Client: A proline stands out at this site, the last of three in a short loop of a bacterial helix-turn-helix transcriptional regulator. What can a three-helix minibinder do with it?

The target: MTCSKLCPIEETVKLIGHKWKVLILRNLHDNGTQRFSELENGINGISQKMLTQQLRQMEADGLIIRKVYPEVPPKVEYSLSELGRSLKPVLDSMNIWGENYIKANKHLYKD

The starting binder: MTKEEREGIKLLIYAAKEGVTPEEFYEVGEQLIGDRPDSELTPEERAYRMAERILRALLAAAQ

Co-folded model of the target and the binder:
């Protein structure tokens, strides 16, 4: 496929082309519905500010659903939308490729 | 600082950590508490109403 006017891979990169977005999607695929603190704890190195920004963008892009429950204190949950769930084959392919890359380059991952 | 004020501040800190916007915080309060008098509220609900007052004051002061 050529990337002239409408480039499918470029559109994919616009939606998920940041490591935090990929890691958030993986976490939600693996664990289902999560609260903010669970996502923050499950994604090594992400700041609260960055997680907030990424979640807002992903919600606006229709990849995740944010639900606020009327409780004291308020409960907020994040889950995959239908669009977000449809990315599983993409994430699986990225993971398979990454596993093979790590095996072939173990010298880069000592300690 | 009153106990209610302290509990209200704890609610606001919790809500901020969970990414709850001020608008969402008010909407939750409307759903749970509405305009019921304080005499009909639990201590937690009164703390929530206090949190709403504190949040409004903080946002007004930030302008």
């Amino acid at each position: 496929m050529t990337c002239s006017k409408l480039c499918p891979i470029e559109e994919t990169v616009k939606l998920i082309g940041h490591k935090w977005k990929v890691l958030i999607l993986r976490n939600l695929h693996d664990n289902g519905t999560q609260r903010f603190s669970e996502l923050e704890n499950g994604i090594n190195g992400i700041s609260q500010k960055m997680l907030t920004q990424q979640l807002r963008q992903m919600e606006a892009d229709g990849l995740i659903i944010r639900k606020v429950y009327p409780e004291v204190p308020p409960k907020v949950e994040y889950s995959l939308s239908e669009l977000g769930r449809s990315l599983k084959p993409v994430l699986d392919s990225m993971n398979i490729w990454g596993e093979n890359y790590i095996k072939a380059n173990k010298h880069l991952y000592k300690d | 600082m009153t106990k209610e004020e302290r509990e209200g501040i704890k609610l606001l800190i919790y809500a901020a950590k969970e990414g709850v916007t001020p608008e969402e915080f008010y909407e939750v309060g409307e759903q749970l508490i509405g305009d019921r008098p304080d005499s009909e509220l639990t201590p937690e609900e009164r703390a929530y109403r206090m949190a709403e007052r504190i949040l409004r004051a903080l946002l007004a002061a930030a302008q």

Consultant: That is Pro74, in the loop beginning at Pro70. Every structure and outcome here is computed, not measured. Mutated residues are the binder's, and their contact partners are the target's. Each design is compared with the reference, the best so far.

Client: What about Glu24Arg with Glu44Asp?

Consultant: Glu24, in helix 2, forms a salt bridge with Arg66, while Glu44, in helix 3, grazes Val72. The predicted effect is strongly negative, with no reliable pose. Facing one arginine with another probably causes repulsion.

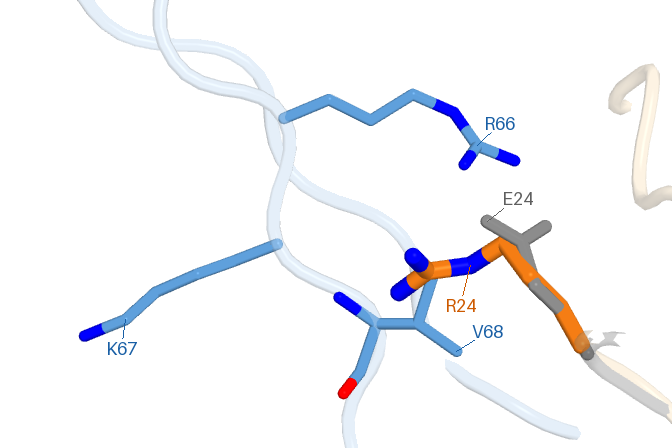
Glu24Arg overlaid on the reference near target Arg66 and Val68, with old side chains gray, new ones orange and target residues blue. In every panel, a dashed line is a polar contact in that particular model; the discussion ignores those that don't recur across predictions.

Client: And those two plus Phe25Tyr and Tyr48His?

Consultant: Phe25 rests on Pro74, and Tyr48 on Val72 and Pro74. The predicted effect is again very negative, and placement is uncertain. The first pair already does that, so the additions cannot be judged.

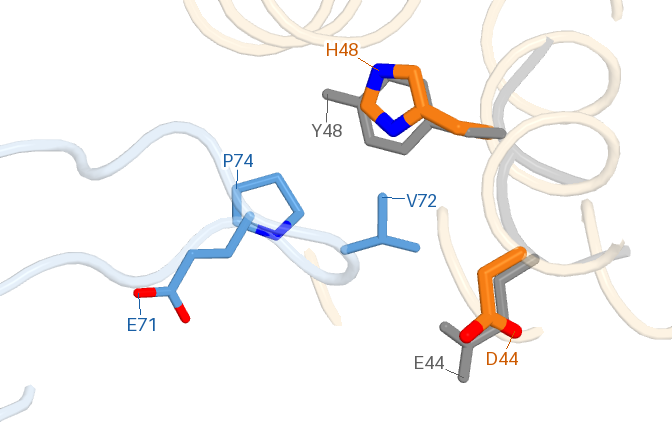
Glu44Asp and Tyr48His overlaid on the reference near target Val72 and Pro74.

Client: Tyr14Glu, Val20Gln, Val28Ile and Ala62Gln?

Consultant: Tyr14, in helix 1, hydrogen-bonds to Arg35 and touches Pro73. Val20 skims Arg66, Pro74 and Val76, Val28 meets Pro70 and Pro74, and Ala62 has no lasting partner. A large negative effect is predicted, without a dependable complex. Polar replacements may suit this greasy patch poorly.

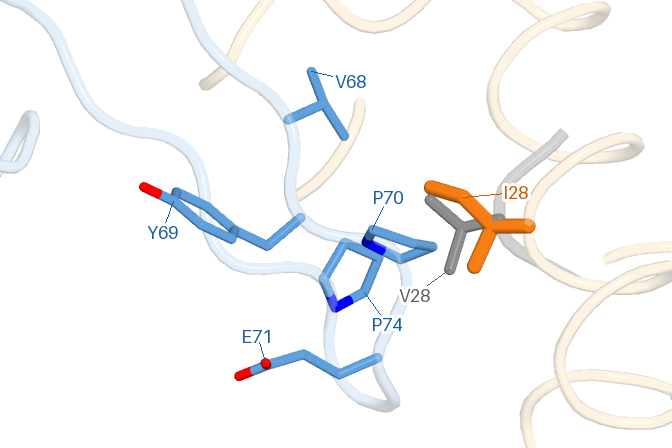
Val28Ile near target Pro70 and Pro74.

Client: How do Gly19Ala and Ile33Tyr fare?

Consultant: Both sit in binder loops. Gly19's backbone hydrogen-bonds to Arg66, and Ile33 makes no steady contact. The predicted effect is positive, making this the reference. Ala19 keeps the bond and adds packing against Phe36, while Tyr33 stays off the target. The added methyl is the likelier cause, though it isn't tested alone.

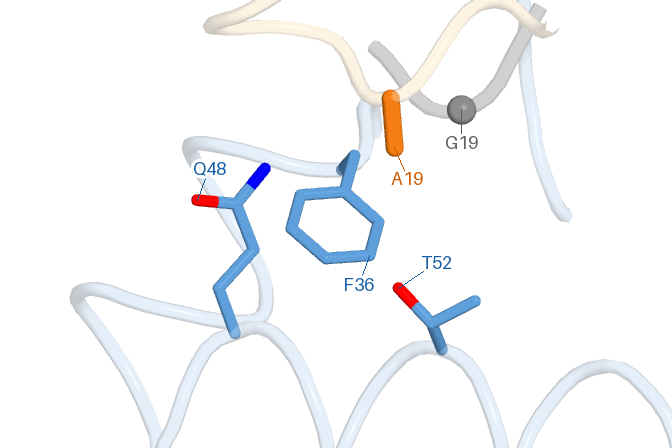
Gly19Ala near target Phe36, Gln48 and Thr52.

Client: Leu32Glu with Tyr48Phe?

Consultant: Leu32 lies against Pro70 and Glu71, and Tyr48 against Val72 and Pro74. The predicted effect is negative. Glu32 shifts to Val72, Phe48 adds Pro73, and the binder's Leu11 loses Val72, despite gains elsewhere. The target's Glu71 may repel the new acid.

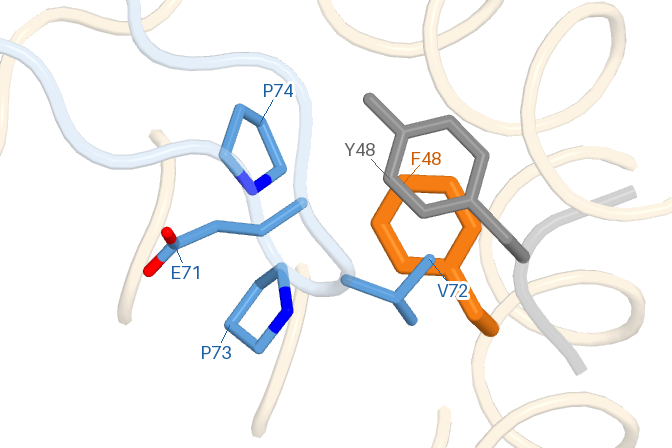
Tyr48Phe near target Val72, Pro73 and Pro74.

Client: Suppose Leu11Ile accompanies Glu24Arg?

Consultant: Leu11 covers Val72 and Pro73, and in this reference Glu24 touches Val68 as well as Arg66. The predicted effect is sharply negative, with no trustworthy arrangement. Charge reversal is again a suspect, obscuring isoleucine's role.

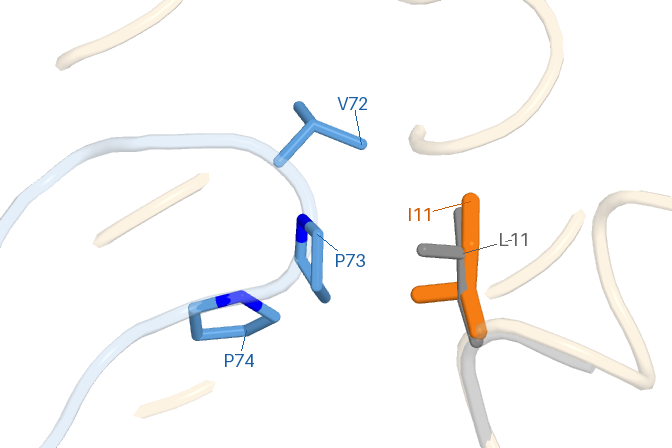
Leu11Ile overlaid on the reference near target Val72 and Pro73.

Client: Tyr14Ala, Glu24Met, Phe25Leu and Glu44Asp?

Consultant: Tyr14 now rests on Pro73 and Pro74, and Glu44 on Val72. Glu24 pairs with Arg66, and Phe25 meets Pro74. Together the mutations have a strongly negative predicted effect, leaving the pose unresolved. Removing two rings and a salt bridge plausibly costs too much.

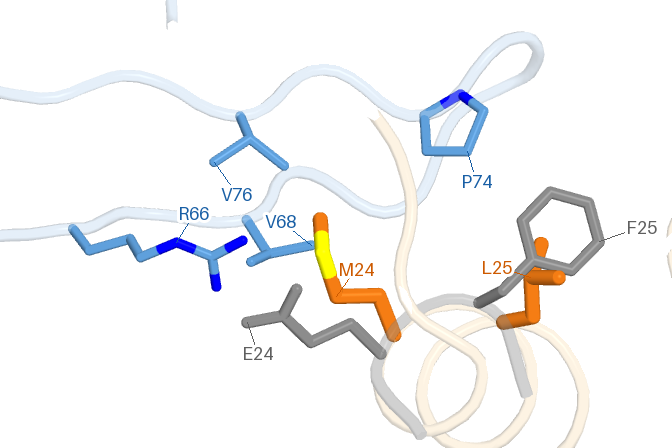
Glu24Met and Phe25Leu overlaid on the reference near target Arg66 and Pro74.

Client: What happens with Phe25Tyr and Leu32Met?

Consultant: Phe25 contacts Pro74, and Leu32 contacts Pro70 and Glu71. The predicted effect is heavily negative, with no credible placement. These are conservative swaps, and the contacts don't explain the result.

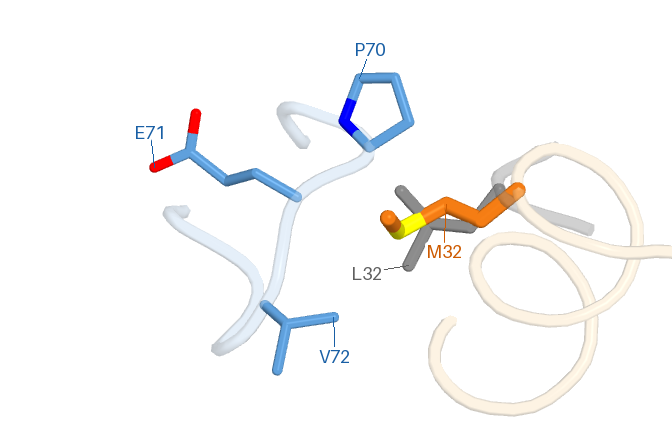
Leu32Met near target Pro70, Glu71 and Val72.

Client: Leu11Val, Tyr14His, Glu24Val and Phe25Pro?

Consultant: Leu11, Tyr14 and Phe25 line the proline-rich loop, while Glu24 engages Arg66. The prediction is a large negative effect and no settled pose. Smaller side chains probably cover less of the loop, and proline may distort helix 2.

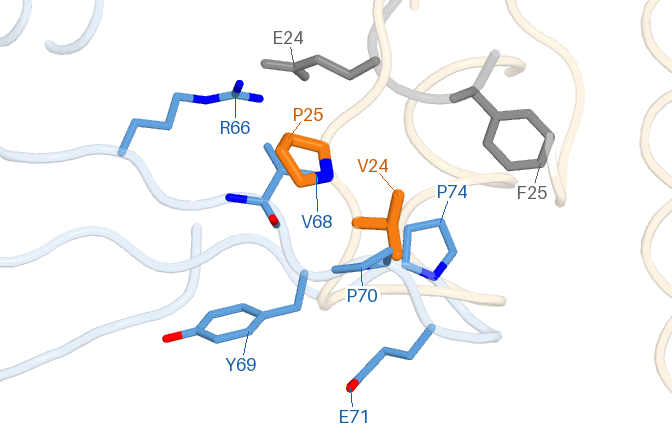
Glu24Val and Phe25Pro overlaid on the reference near target Arg66 and Pro74.

Client: And Tyr14Glu with Glu24Trp?

Consultant: Tyr14 lies on Pro73 and Pro74, and Glu24 on Arg66 and Val68. The predicted effect is very negative, with the binder's position in doubt. Glutamate likely replaces ring-on-proline packing poorly, and tryptophan cannot form the salt bridge.

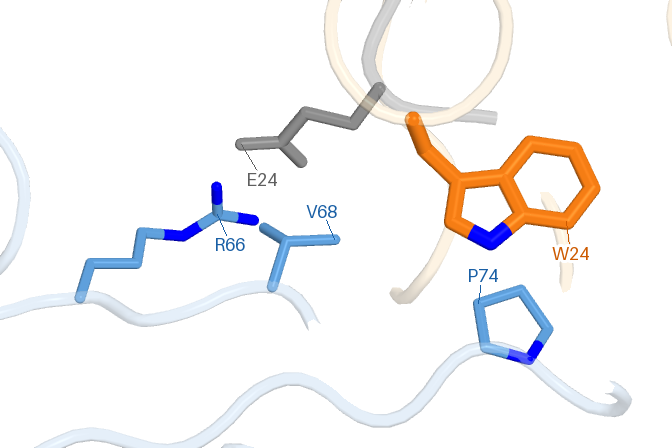
Glu24Trp overlaid on the reference near target Arg66 and Val68.

Client: Ala19Met with Glu24Tyr?

Consultant: Ala19 touches Phe36, and both it and Glu24 bond to Arg66. A strongly negative effect is predicted, without a reliable complex. Either position may lack room for the extra bulk.

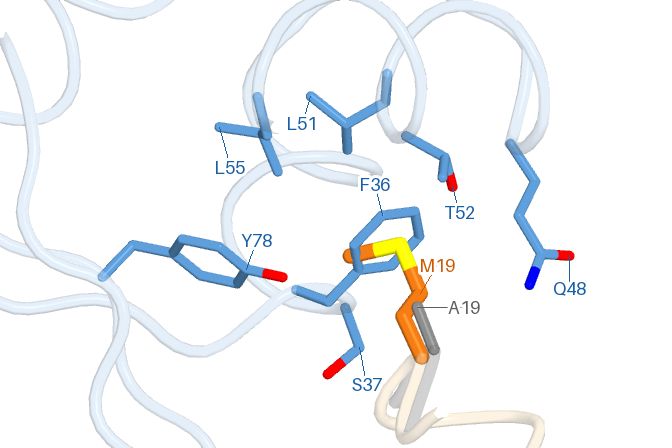
Ala19Met overlaid on the reference near target Phe36, Gln48 and Thr52.

Client: How about Thr21Leu, Gln31Asp, Glu44Thr and Tyr48Arg?

Consultant: Thr21 brushes Arg66, Gln31 meets Pro70, Glu44 and Tyr48 share Val72, and Tyr48 also reaches Pro74. The predicted effect is steeply negative, and no clear pose emerges. Trading a ring for a charge against nonpolar residues is one possible cause.

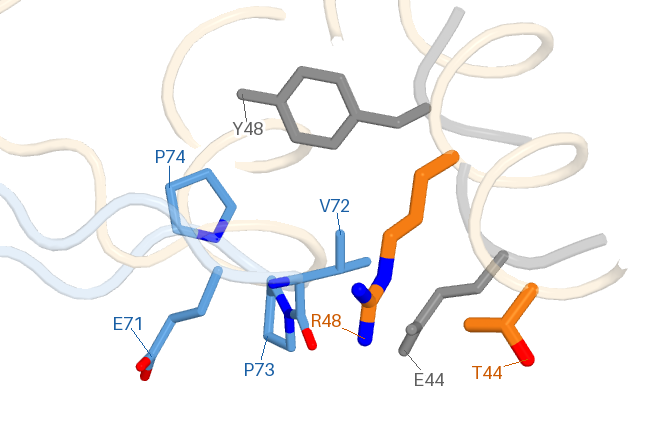
Tyr48Arg and Glu44Thr overlaid on the reference near target Val72 and Pro74.

Client: Leu11Tyr with Glu24Leu?

Consultant: Leu11 sits against Val72 and Pro73, and Glu24 against Arg66 and Val68. Here the predicted effect is negative. Tyr11 keeps those partners, and Tyr14 gains a hydrogen bond to Pro74's backbone. Leu24 retains only Val68, however, and Ala19 loses its bond to Arg66. Leaving that arginine without these polar partners probably hurts.

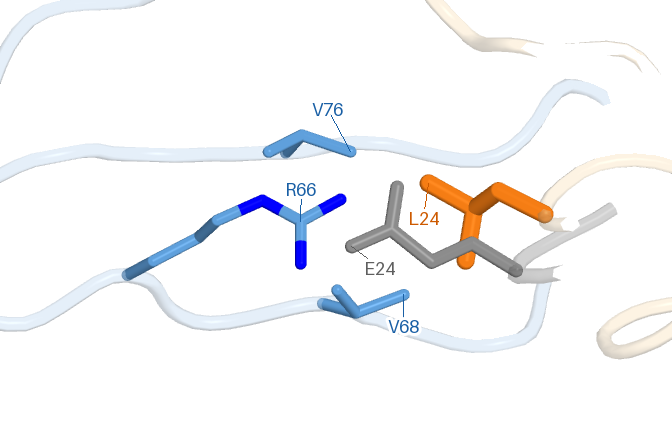
Glu24Leu near target Arg66, Val68 and Val76.

Client: Tyr14Ile and Phe25Ala?

Consultant: Both original rings press on Pro74, and Tyr14 also on Pro73. The predicted effect is large and negative. Ile14 reaches only Pro73, Ala25 has no steady partner, Leu11 loses Val72 and Glu24 loses Val68. Uncovering Pro74 seems to loosen the surrounding interface too.

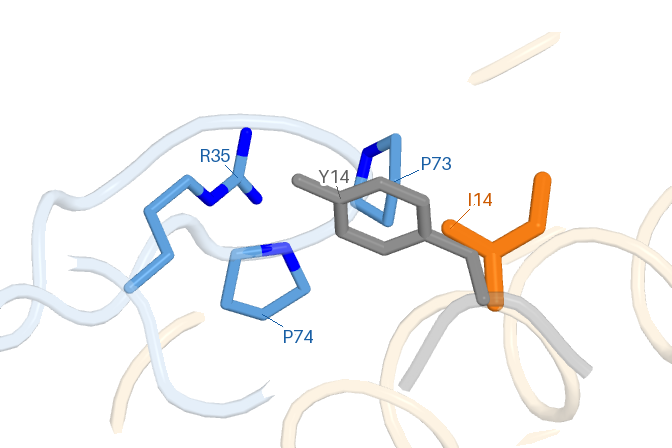
Tyr14Ile near target Arg35, Pro73 and Pro74.

Client: What of Glu24Asp with Gln31His?

Consultant: Glu24 engages Arg66 and Val68, while Gln31 touches Pro70. The predicted effect comes out positive, and this becomes the reference. Asp24 and His31 keep the same partners, salt bridge included, so the contacts don't explain the gain. A shorter acid might hold Arg66 with less flexibility.

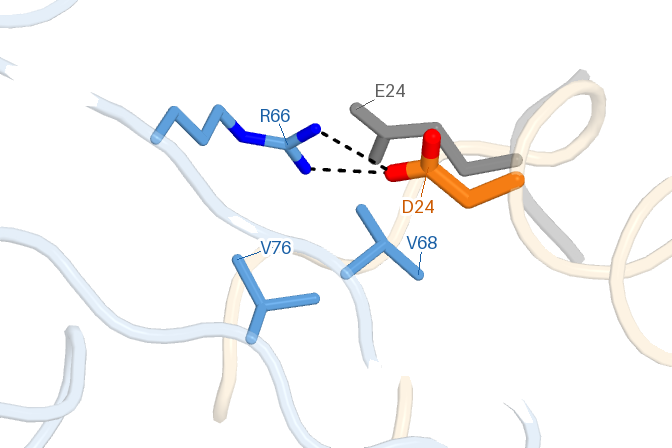
Glu24Asp near target Arg66, Val68 and Val76.

Client: Ala19Ile with Phe25Thr?

Consultant: Ala19 contacts Phe36 and Arg66, and Phe25 contacts Pro74. The pair has a strongly negative predicted effect, with no dependable placement. Isoleucine may crowd Phe36, while threonine offers Pro74 little surface.

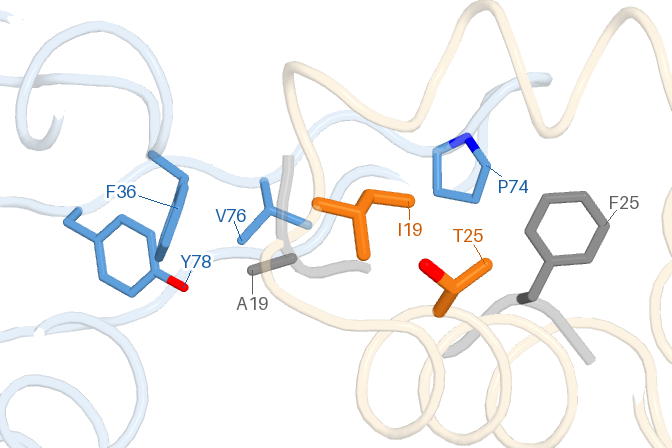
Ala19Ile and Phe25Thr near target Phe36 and Pro74.

Client: Val20Ile, Asp24Thr, His31Gln and Ala57Arg?

Consultant: Val20 touches Pro74, Asp24 meets Arg66 and Val68, His31 lies on Pro70, and Ala57 has no steady contact. A positive effect is predicted, so all four enter the reference. Ile20 adds Val76, and Thr24 hydrogen-bonds to Arg66 while keeping Val68. The restored Gln31 stays on Pro70, and Arg57 remains off the target. Tyr14 regains packing on Pro74, though Ala19 loses its Arg66 bond. Fuller nonpolar packing may be responsible, and the salt bridge appears dispensable.

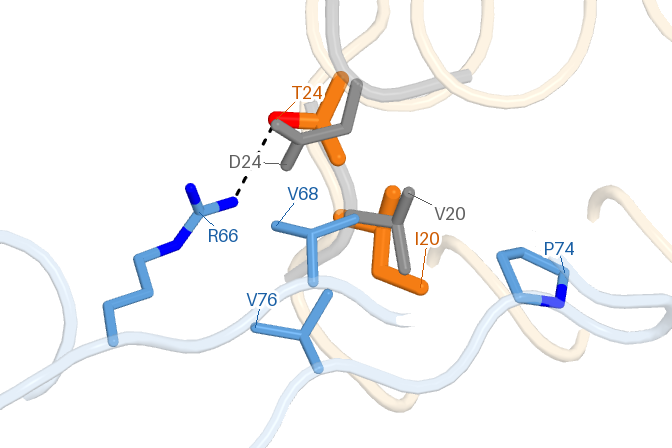
Asp24Thr and Val20Ile near target Arg66, Val68, Pro74 and Val76.

Client: Glu18Phe, Thr24Asn, Leu32Ile and Glu44Asp?

Consultant: Glu18 forms a salt bridge with Arg35 and hydrogen-bonds to Ser37 and the backbones of Phe36 and Ser37. Thr24 meets Arg66 and Val68, Leu32 meets Pro70 and Glu71, and Glu44 meets Val72. The predicted effect is severely negative, leaving no reliable pose. Phenylalanine cannot sustain Glu18's polar network, a likely contributor.

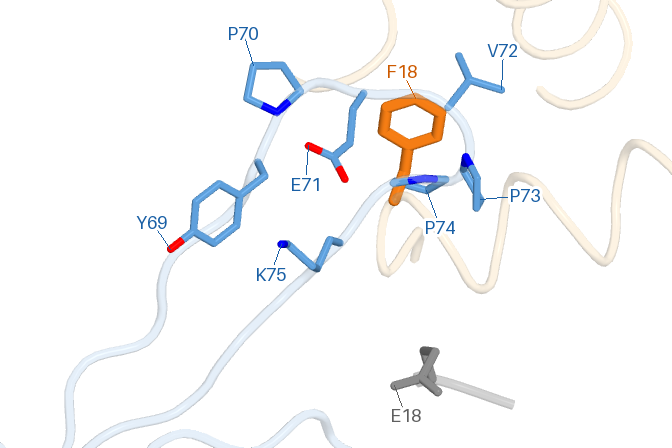
Glu18Phe overlaid on the reference, with target residues Tyr69 through Lys75.

Client: Ile20Pro with Glu44Ala?

Consultant: Ile20 nestles against Pro74 and Val76, and Glu44 against Val72. The predicted effect is strongly negative, and the arrangement uncertain. Proline may reshape the binder's loop, while alanine may fall short of Val72.

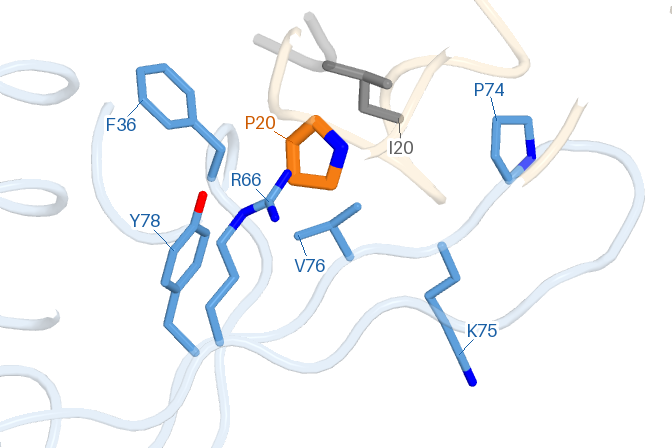
Ile20Pro overlaid on the reference near target Pro74 and Val76.

Client: Which design is best overall?

Consultant: The one carrying Gly19Ala, Val20Ile, Glu24Thr, Ile33Tyr and Ala57Arg. Its modelled interface is confident, and its predicted binding is far better than the start's.

Its sequence: MTKEEREGIKLLIYAAKEAITPETFYEVGEQLYGDRPDSELTPEERAYRMAERILRRLLAAAQ

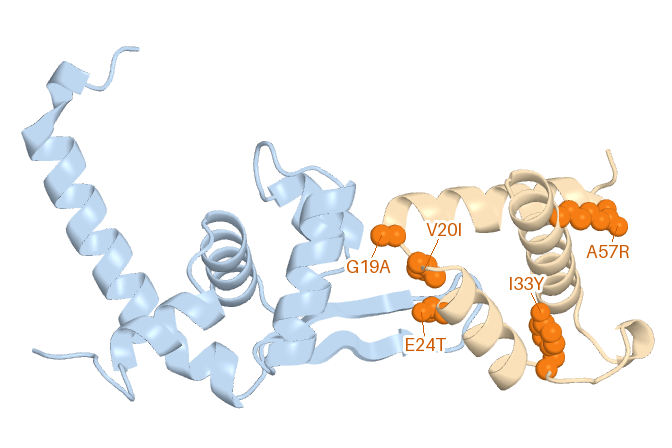
The final complex, with the target pale blue, the binder pale orange and side chains differing from the start as orange spheres.

Client: So what does this target want?

Consultant: The predictions favor a nonpolar cradle for its proline-rich loop. The binder's Tyr14, Phe25 and Tyr48 bring rings to Pro74, supported by Ile20 and Val28. Leu11 covers Val72 and Pro73, Glu44 touches Val72, and Gln31 and Leu32 meet Pro70.

Beside that cradle, they favor a small side chain at binder position 19 against Phe36, and at 24 an acid or threonine that can bond to Arg66. The binder's Glu18 supplies an acid for Arg35 and Ser37, and its Ala16 backbone bonds to the target's Gln48.

They disfavor removing the rings, adding bulk at 19, placing arginine or a purely nonpolar residue at 24, and putting proline at 20 or 25. Because the mutations come in groups, each of these preferences is an inference.